# Designing a minibinder for a Cytophagales response regulator

The target is a response regulator from Cytophagales, possibly a single domain of it: MLDKPFKVFLVDDDPFCRQLMEQAIRGLDFQDVHSFDNGAACLDALIDEPDIIFLDQMMGSVSGTDALKAIKRFNPDIYVVLVSGQQQVQVAVDSLKYGAFDYVVKDEQLLDRITAVLTKIGQVQELLASRQKTKSKFLSLFSL

The starting binder is: PTKKEILDIMLEFLKDEYGFSDEELKKFEKSFNRLFPSSDFELSDAREEVLQEAFNKFAAERQ

The two are predicted to dock like this:
């Protein structure tokens, strides 16, 4: 389970930004990447059980915040990373309040920010895996 | 090269090689400036490779 390849969804209606983010994610050795140009298509694909969703805040008819709430209602364990062109602290705070794992600004440091958030997710996953190993070892001591 | 020089090369390439309309070029320019708002735009070698591949794929898809 710990070494399972992560399935990454990427939702952005800007075709150049979508390609830039996809190539950055693939360059970090994530091979199972699916991109969508709208929130509705992403929501329809949730049955495919993505592990990570990079979600653009500003998408035409459906806001990233509305999509975030729907994703977390479907599966609260999905790591949702909101991506925005806004550099407002309050927008970042609100997104985390609604259950986003992190908030990433679209600027010239975008590729570094993607690397940082994927590293954070990996660290969380490694911690969770370590706790499961300890529990499994404990249970095996009692032949249960 | 400066941000303006890079952007101008990209716009000329999209127009000349892929036949982008003025409207499509304007959309790309807006997207590029949103992603790289600083006039002191600089690329590391790793960022340059990602940017080049993304631009090539974007141009090829054109939709």
């Amino acid at each position: 389970m710990l070494d399972k390849p992560f399935k990454v969804f990427l939702v952005d209606d800007d075709p150049f930004c979508r390609q830039l983010m996809e190539q950055a994610i693939r360059g970090l050795d994530f091979q199972d990447v699916h991109s969508f140009d709208n929130g509705a298509a992403c929501l329809d694909a949730l049955i495919d059980e993505p592990d990570i969703i990079f979600l653009d805040q500003m998408m035409g008819s459906v806001s990233g915040t509305d999509a975030l709430k729907a994703i977390k209602r479907f599966n609260p364990d999905i790591y949702v990373v909101l991506v925005s062109g806004q550099q407002q602290v309050q927008v970042a705070v609100d997104s985390l309040k609604y259950g986003a794992f992190d908030y990433v600004v679209k600027d010239e440091q975008l590729l570094d920010r993607i690397t940082a958030v994927l590293t954070k997710i990996g660290q969380v996953q490694e911690l969770l895996a370590s706790r499961q190993k300890t529990k499994s070892k404990f249970l095996s001591l009692f032949s249960l | 090269p400066t941000k303006k020089e890079i952007l101008d090369i990209m716009l000329e390439f999209l127009k000349d090689e892929y036949g982008f309309s003025d409207e499509e070029l304007k959309k790309f320019e807006k997207s590029f400036n949103r992603l790289f708002p600083s006039s002191d735009f600089e690329l590391s070698d790793a960022r340059e490779e990602v940017l080049q591949e993304a631009f090539n794929k974007f141009a090829a898809e054109r939709q």

All structures and binding effects here are computed estimates, untested by experiment.

## F28K and E53H

Imagine a candidate that differs from the starting binder only by F28K and E53H. How would its affinity compare?

Result: Lower predicted affinity.

Originally, F28 in the binder's second helix rests against target F16, and E53 in its third helix meets target Q23. The candidate has no reliable modelled placement. Trading an aromatic contact for a charged lysine may be costly, but either swap could be responsible. The starting binder remains the working design.

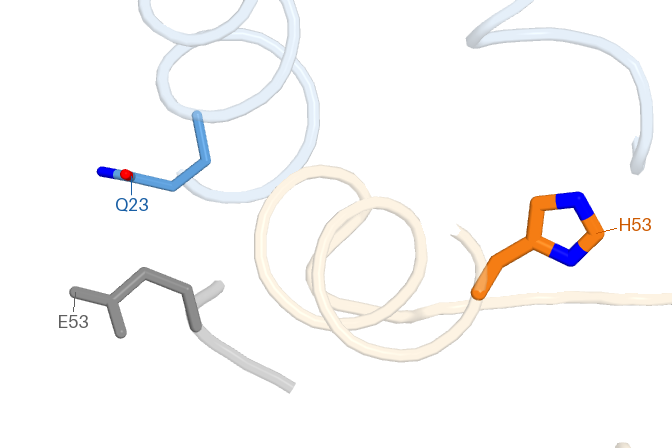
E53H near target Q23, overlaid on the earlier pose, with the old side chain gray, the new one orange and target residues blue. The close-ups each come from a single predicted structure, whose polar contacts are dashed; only those that persist from model to model count as bonds in the text.

## K57Y and F58Y

Which direction does binding move with K57Y and F58Y?

Result: Downward, by prediction.

In the third helix, binder K57 touches target Q19, while F58 covers target P15, F16 and Q19. The tyrosines add bulk at 57 and a hydroxyl at 58, which might crowd this patch. Their own contacts are uncertain, and neither is kept.

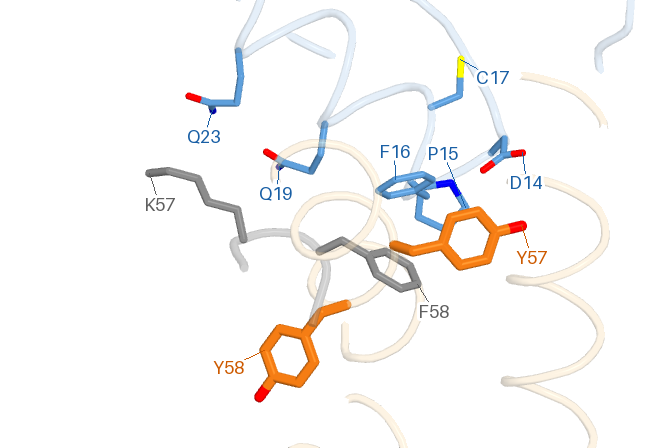
K57Y and F58Y overlaid on the earlier pose, with target P15, F16, Q19 and Q23.

## F55Y

Should the F55Y candidate bind worse than the working design?

Result: Yes, it is expected to bind worse.

Binder F55, in the third helix, only grazes target F16, yet adding a hydroxyl leaves the binding arrangement unclear. So faint a contact does not explain the loss, and F55 stays.

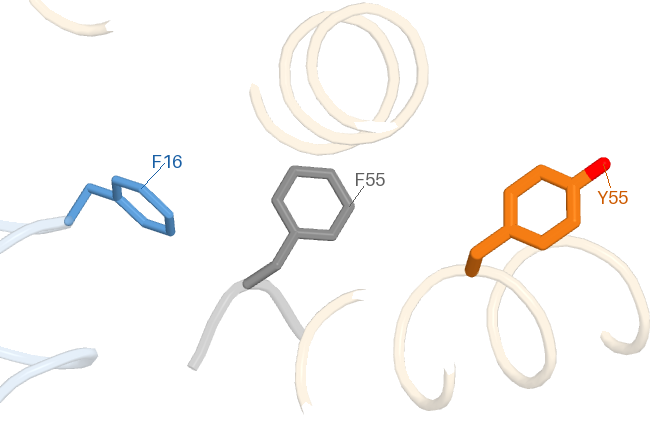
F55Y overlaid on the earlier pose, beside target F16.

## L43I and E53R

What binding outcome would you expect from L43I and E53R?

Result: Likely improved.

Binder loop position 43 has no consistent target contact before or after, and R53 lies against target Q23 as E53 did. The contacts do not reveal why a differently branched side chain and a reversed charge help, or which matters more. Both swaps enter the working design.

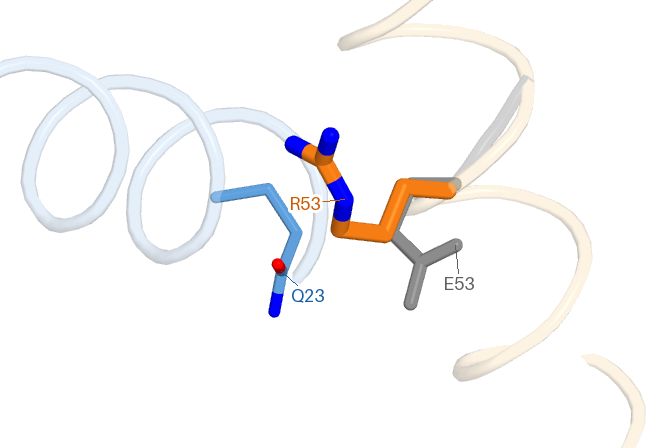
E53R beside target Q23.

## R34K and F58H

Will R34K and F58H let the binder engage the target more strongly?

Result: No, far less strongly in the prediction.

Binder R34, in the second helix, forms a salt bridge with target D14, although it also sits near the like charge of target K106. Lysine keeps the charge but has less reach. Histidine offers a smaller, more polar ring than F58 to target P15 and F16. Either could matter, but the candidate cannot be placed reliably and is dropped.

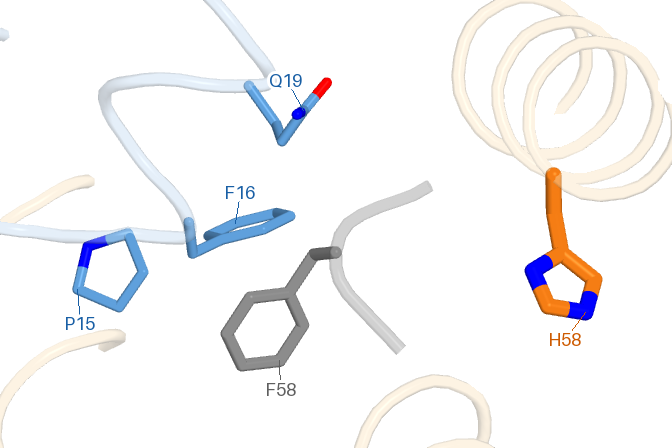
F58H overlaid on the earlier pose, with target P15, F16 and Q19.

## L35K and V50W

Do L35K and V50W do anything to binding at all?

Result: Yes, they are predicted to weaken it greatly.

Binder L35, in the second helix, touches target F16, C17 and K106, and its backbone hydrogen-bonds to that of target E108. Binder V50, in the third helix, fits against target Q23, A24 and L111. A charge at the first site or a large ring at the second could disrupt these largely nonpolar contacts. No dependable complex emerges, and both swaps are discarded.

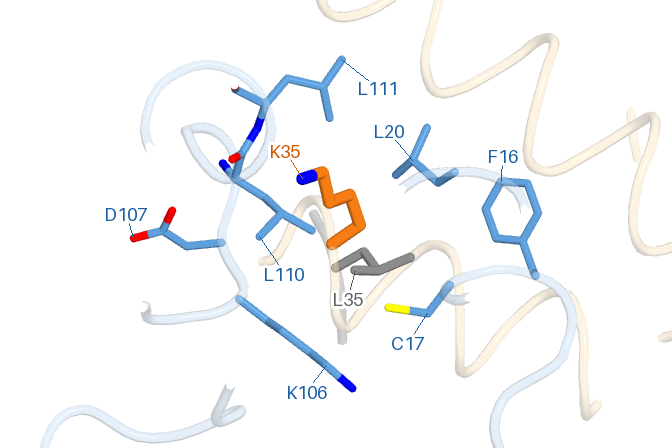
L35K overlaid on the earlier pose, with target F16, C17, L20 and K106.

## V50Q and F58S

Picture the working design with only V50Q and F58S changed. How would its affinity compare?

Result: Much lower computed affinity.

Glutamine puts a polar group where binder V50 meets target A24 and L111, and serine removes the ring covering target P15 and F16. Losing hydrophobic contact is a plausible cause, though the new arrangement is unresolved and the two effects cannot be separated. Neither swap is kept.

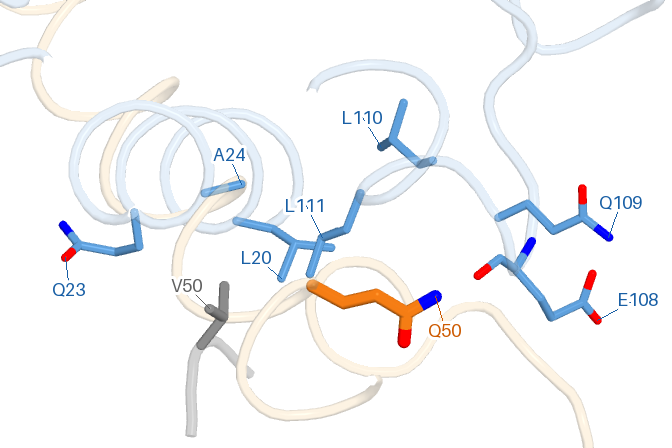
V50Q overlaid on the earlier pose, with target L20, Q23, A24 and L111.

## R34I and E61A

Which way does binding move with R34I and E61A?

Result: Sharply downward in the model.

Isoleucine cannot reproduce binder R34's salt bridge to target D14. Nor can alanine supply the hydrogen bond from E61, near the end of the binder's third helix, to target Q19. Losing either or both may explain why the candidate finds no clear position. The working design is unchanged.

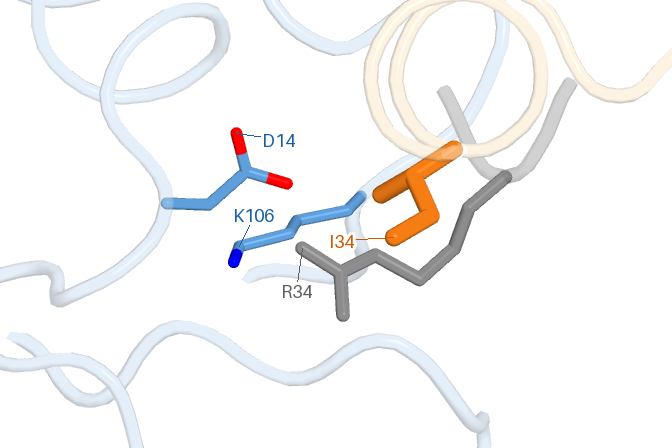
R34I overlaid on the earlier pose, with target D14 and K106.

## A54T

Should the A54T candidate bind worse than the working design?

Result: Yes, it is predicted to bind far worse.

Binder A54, in the third helix, tucks its methyl group against target Q19, L20 and Q23. Threonine is larger, branched and less comfortable in a helix. Its placement is uncertain, but the loss suggests there is little spare room here. Alanine stays.

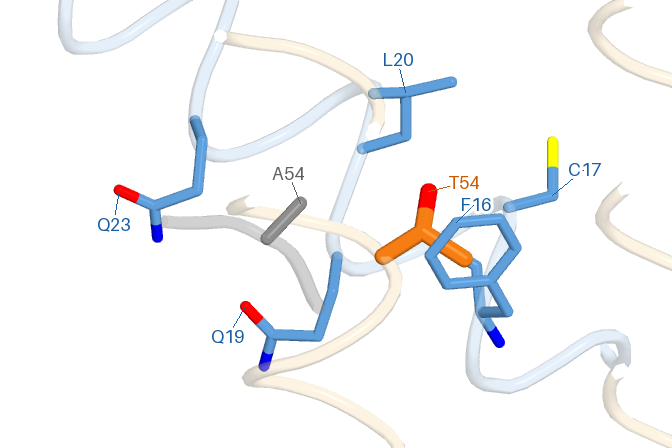
A54T overlaid on the earlier pose, with target Q19, L20 and Q23.

## R53F and F58Y

What do you expect R53F and F58Y to do to binding?

Result: Likely severely impaired.

A rigid ring replaces binder R53 beside target Q23, and a hydroxyl again joins the ring facing target P15, F16 and Q19. The new contacts cannot be determined. F58Y has now appeared in two unfavorable pairs, which raises suspicion without isolating it. Both swaps are dropped.

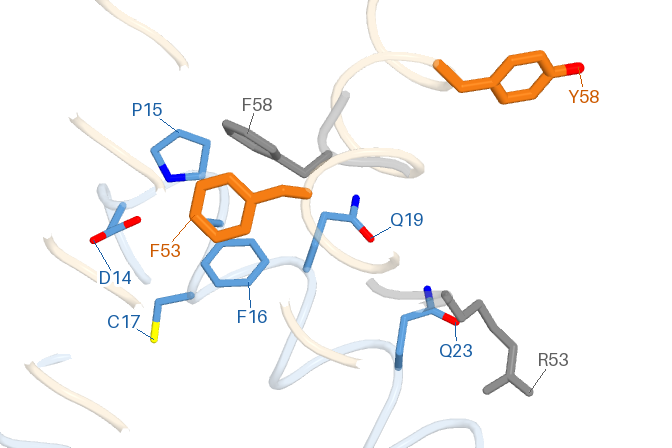
R53F and F58Y overlaid on the earlier pose, with target P15, F16, Q19 and Q23.

## L35A

Will L35A let the binder hold the target more tightly?

Result: No, about as tightly, according to the prediction.

Binder L35's contacts with target F16, C17, K106 and E108 give way to glancing ones with F16, C17, L20, D107 and E108. Leucine's bulk appears dispensable in this design, a reminder that a well-connected residue need not be essential. With no clear gain, L35 stays.

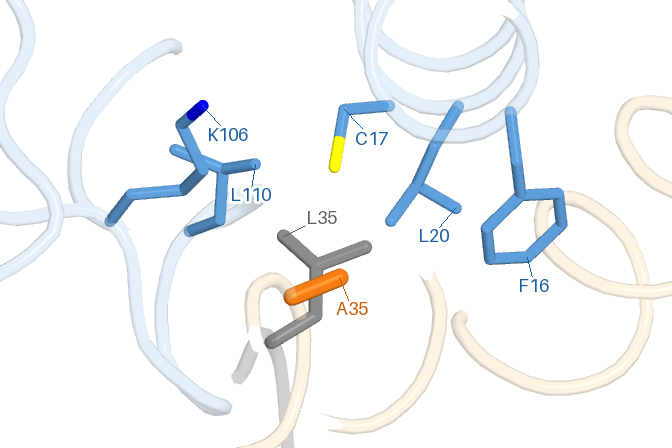
L35A with target F16, C17, L20, K106 and L110.

## R47F

Does R47F affect binding at all?

Result: Yes, it is predicted to strengthen it greatly.

Binder R47, in the third helix, makes a salt bridge with target D112 and a hydrogen bond to the backbone of target E108. Phenylalanine gives up both and settles against target L20, E108, L110 and L111. Covering three leucines with a ring probably outweighs those polar bonds, which must compete with water.

The surroundings shift too. Binder S31, L35 and I43 gain contacts with target F16, L20 and E108, respectively. Binder F32 leaves target F16, R53 leaves target Q23, and L35 loses its backbone hydrogen bond. R47F joins the working design.

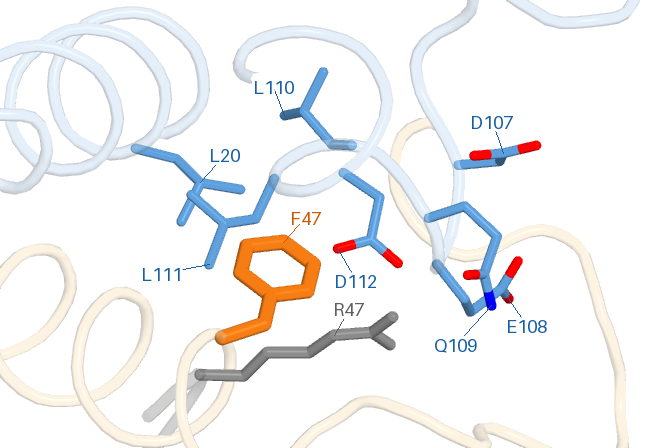
R47F with target L20, E108, L110, L111 and D112.

## F28Y and F58Y

Suppose a candidate differs from the working design only by F28Y and F58Y. How would its affinity compare?

Result: Far lower predicted affinity.

Both binder phenylalanines touch target F16, and each gains a hydroxyl. Burying such a group without a hydrogen-bond partner is costly, which could explain the loss, although no trustworthy structure shows this. The candidate is set aside.

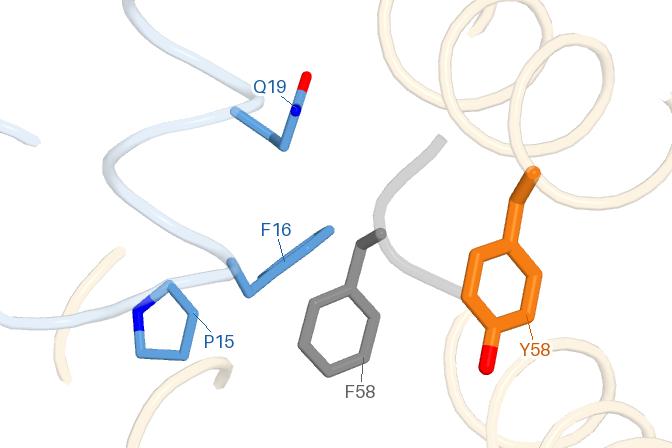
F58Y overlaid on the earlier pose, with target P15, F16 and Q19.

## E61R

In which direction does E61R move binding?

Result: Steeply downward, as modelled.

Binder E61 can accept a hydrogen bond from target Q19, whereas arginine is a longer, oppositely charged donor. The candidate has no settled position on the target. This lone swap suggests that glutamate's bond or charge matters, and E61 is retained.

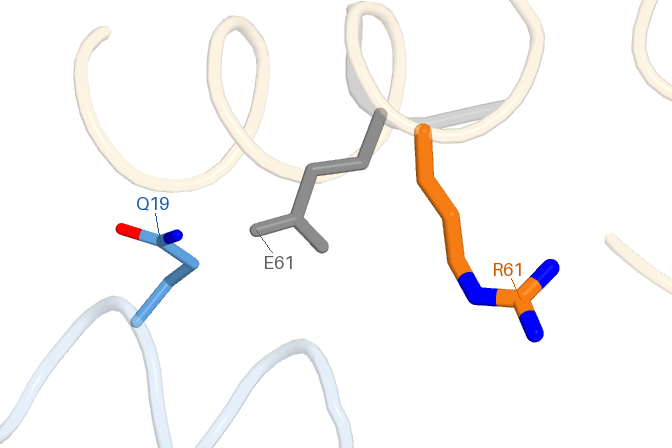
E61R overlaid on the earlier pose, beside target Q19.

## F47Y

Should the F47Y candidate bind worse than the working design?

Result: No, it is expected to bind better.

Binder Y47 keeps phenylalanine's contacts with target L20, E108, L110 and L111. Its hydroxyl may suit the polar edge of this patch, but no new hydrogen bond appears, so the contacts leave the gain unexplained. F47Y enters the working design.

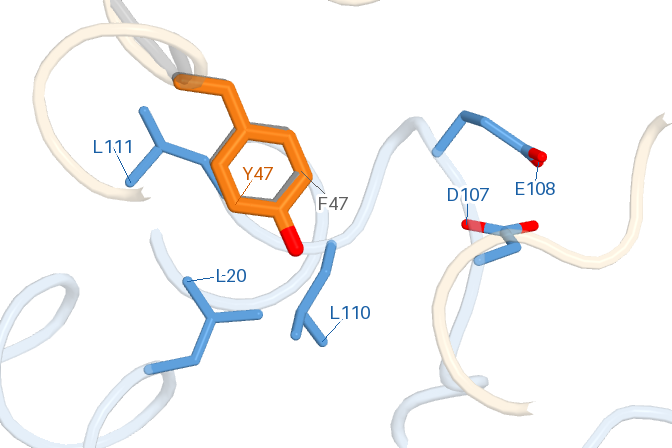
F47Y with target L20, E108, L110 and L111.

## R53Y

What is the expected binding outcome of R53Y?

Result: Likely impaired.

In the current working design, binder R53 again touches target Q23, and tyrosine does the same. Arginine's flexibility or charge may suit this polar spot better, though the unchanged contact cannot tell us. R53 stays.

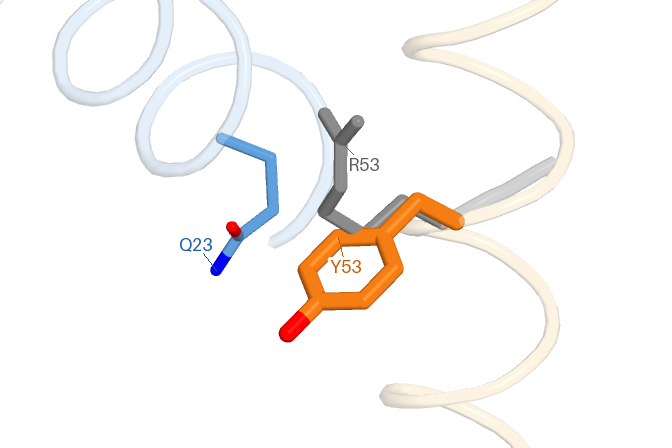
R53Y beside target Q23.

## A54L

Will A54L let the binder grip the target more strongly?

Result: No, the predicted grip is much weaker.

Leucine needs much more room than binder A54 occupies against target Q19, L20 and Q23, and the complex becomes uncertain. Leucine is nonpolar and suits helices, so size is the likeliest problem it shares with threonine. The swap is discarded.

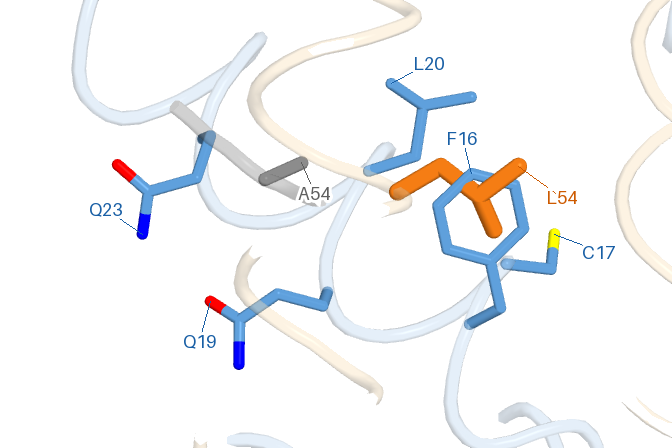
A54L overlaid on the earlier pose, with target Q19, L20 and Q23.

## I43W and E61W

Do I43W and E61W make any difference to binding?

Result: Yes, they weaken predicted binding considerably.

Binder I43 now rests against target E108, and E61 hydrogen-bonds to target Q19. Tryptophan could crowd the first contact and cannot mimic glutamate at the second. Without a credible arrangement or separate tests, the blame cannot be divided. Neither swap is kept.

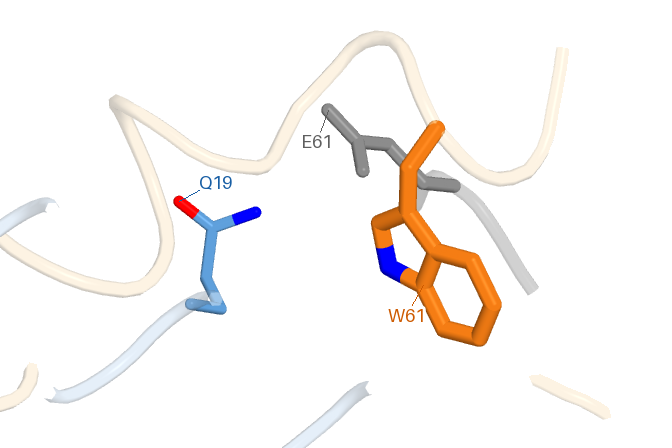
E61W overlaid on the earlier pose, beside target Q19.

## What this target wants from a binder

The best design carries L43I, E53R and R47Y, the last reached by way of phenylalanine. It has a confidently modelled interface and is predicted to bind far better than the starting binder.

Its sequence is: PTKKEILDIMLEFLKDEYGFSDEELKKFEKSFNRLFPSSDFEISDAYEEVLQRAFNKFAAERQ

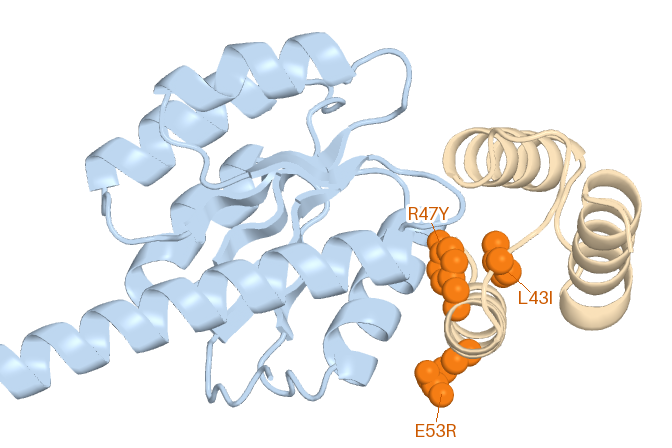
The whole final complex, with the target pale blue, the binder pale orange and side chains that differ from the start as orange spheres.

The predictions favor an aromatic ring at binder position 47, with tyrosine ahead of phenylalanine, covering target L20, L110 and L111. They also favor a tiny side chain at binder position 54, where alanine fits against target Q19, L20 and Q23.

Target F16 is the other hydrophobic hub, surrounded by binder F28, L35, L51, F55 and F58, with binder V50 nearby against target Q23 and A24. The predictions support keeping these positions nonpolar, although alanine is tolerated at 35, and 28, 50 and 58 were changed only in pairs.

Among polar contacts, the favored design keeps binder E61 on target Q19, binder S31 and R34 on target D14, and arginine at binder position 53 beside target Q23. Binder loop residues F36, P37, S38 and I43 gather around target E108.

The predictions argue against enlarging binder position 54, replacing glutamate at 61, or putting tyrosine at 53 or 55. Tyrosine at 58 is also suspect, since every candidate containing it fares worse.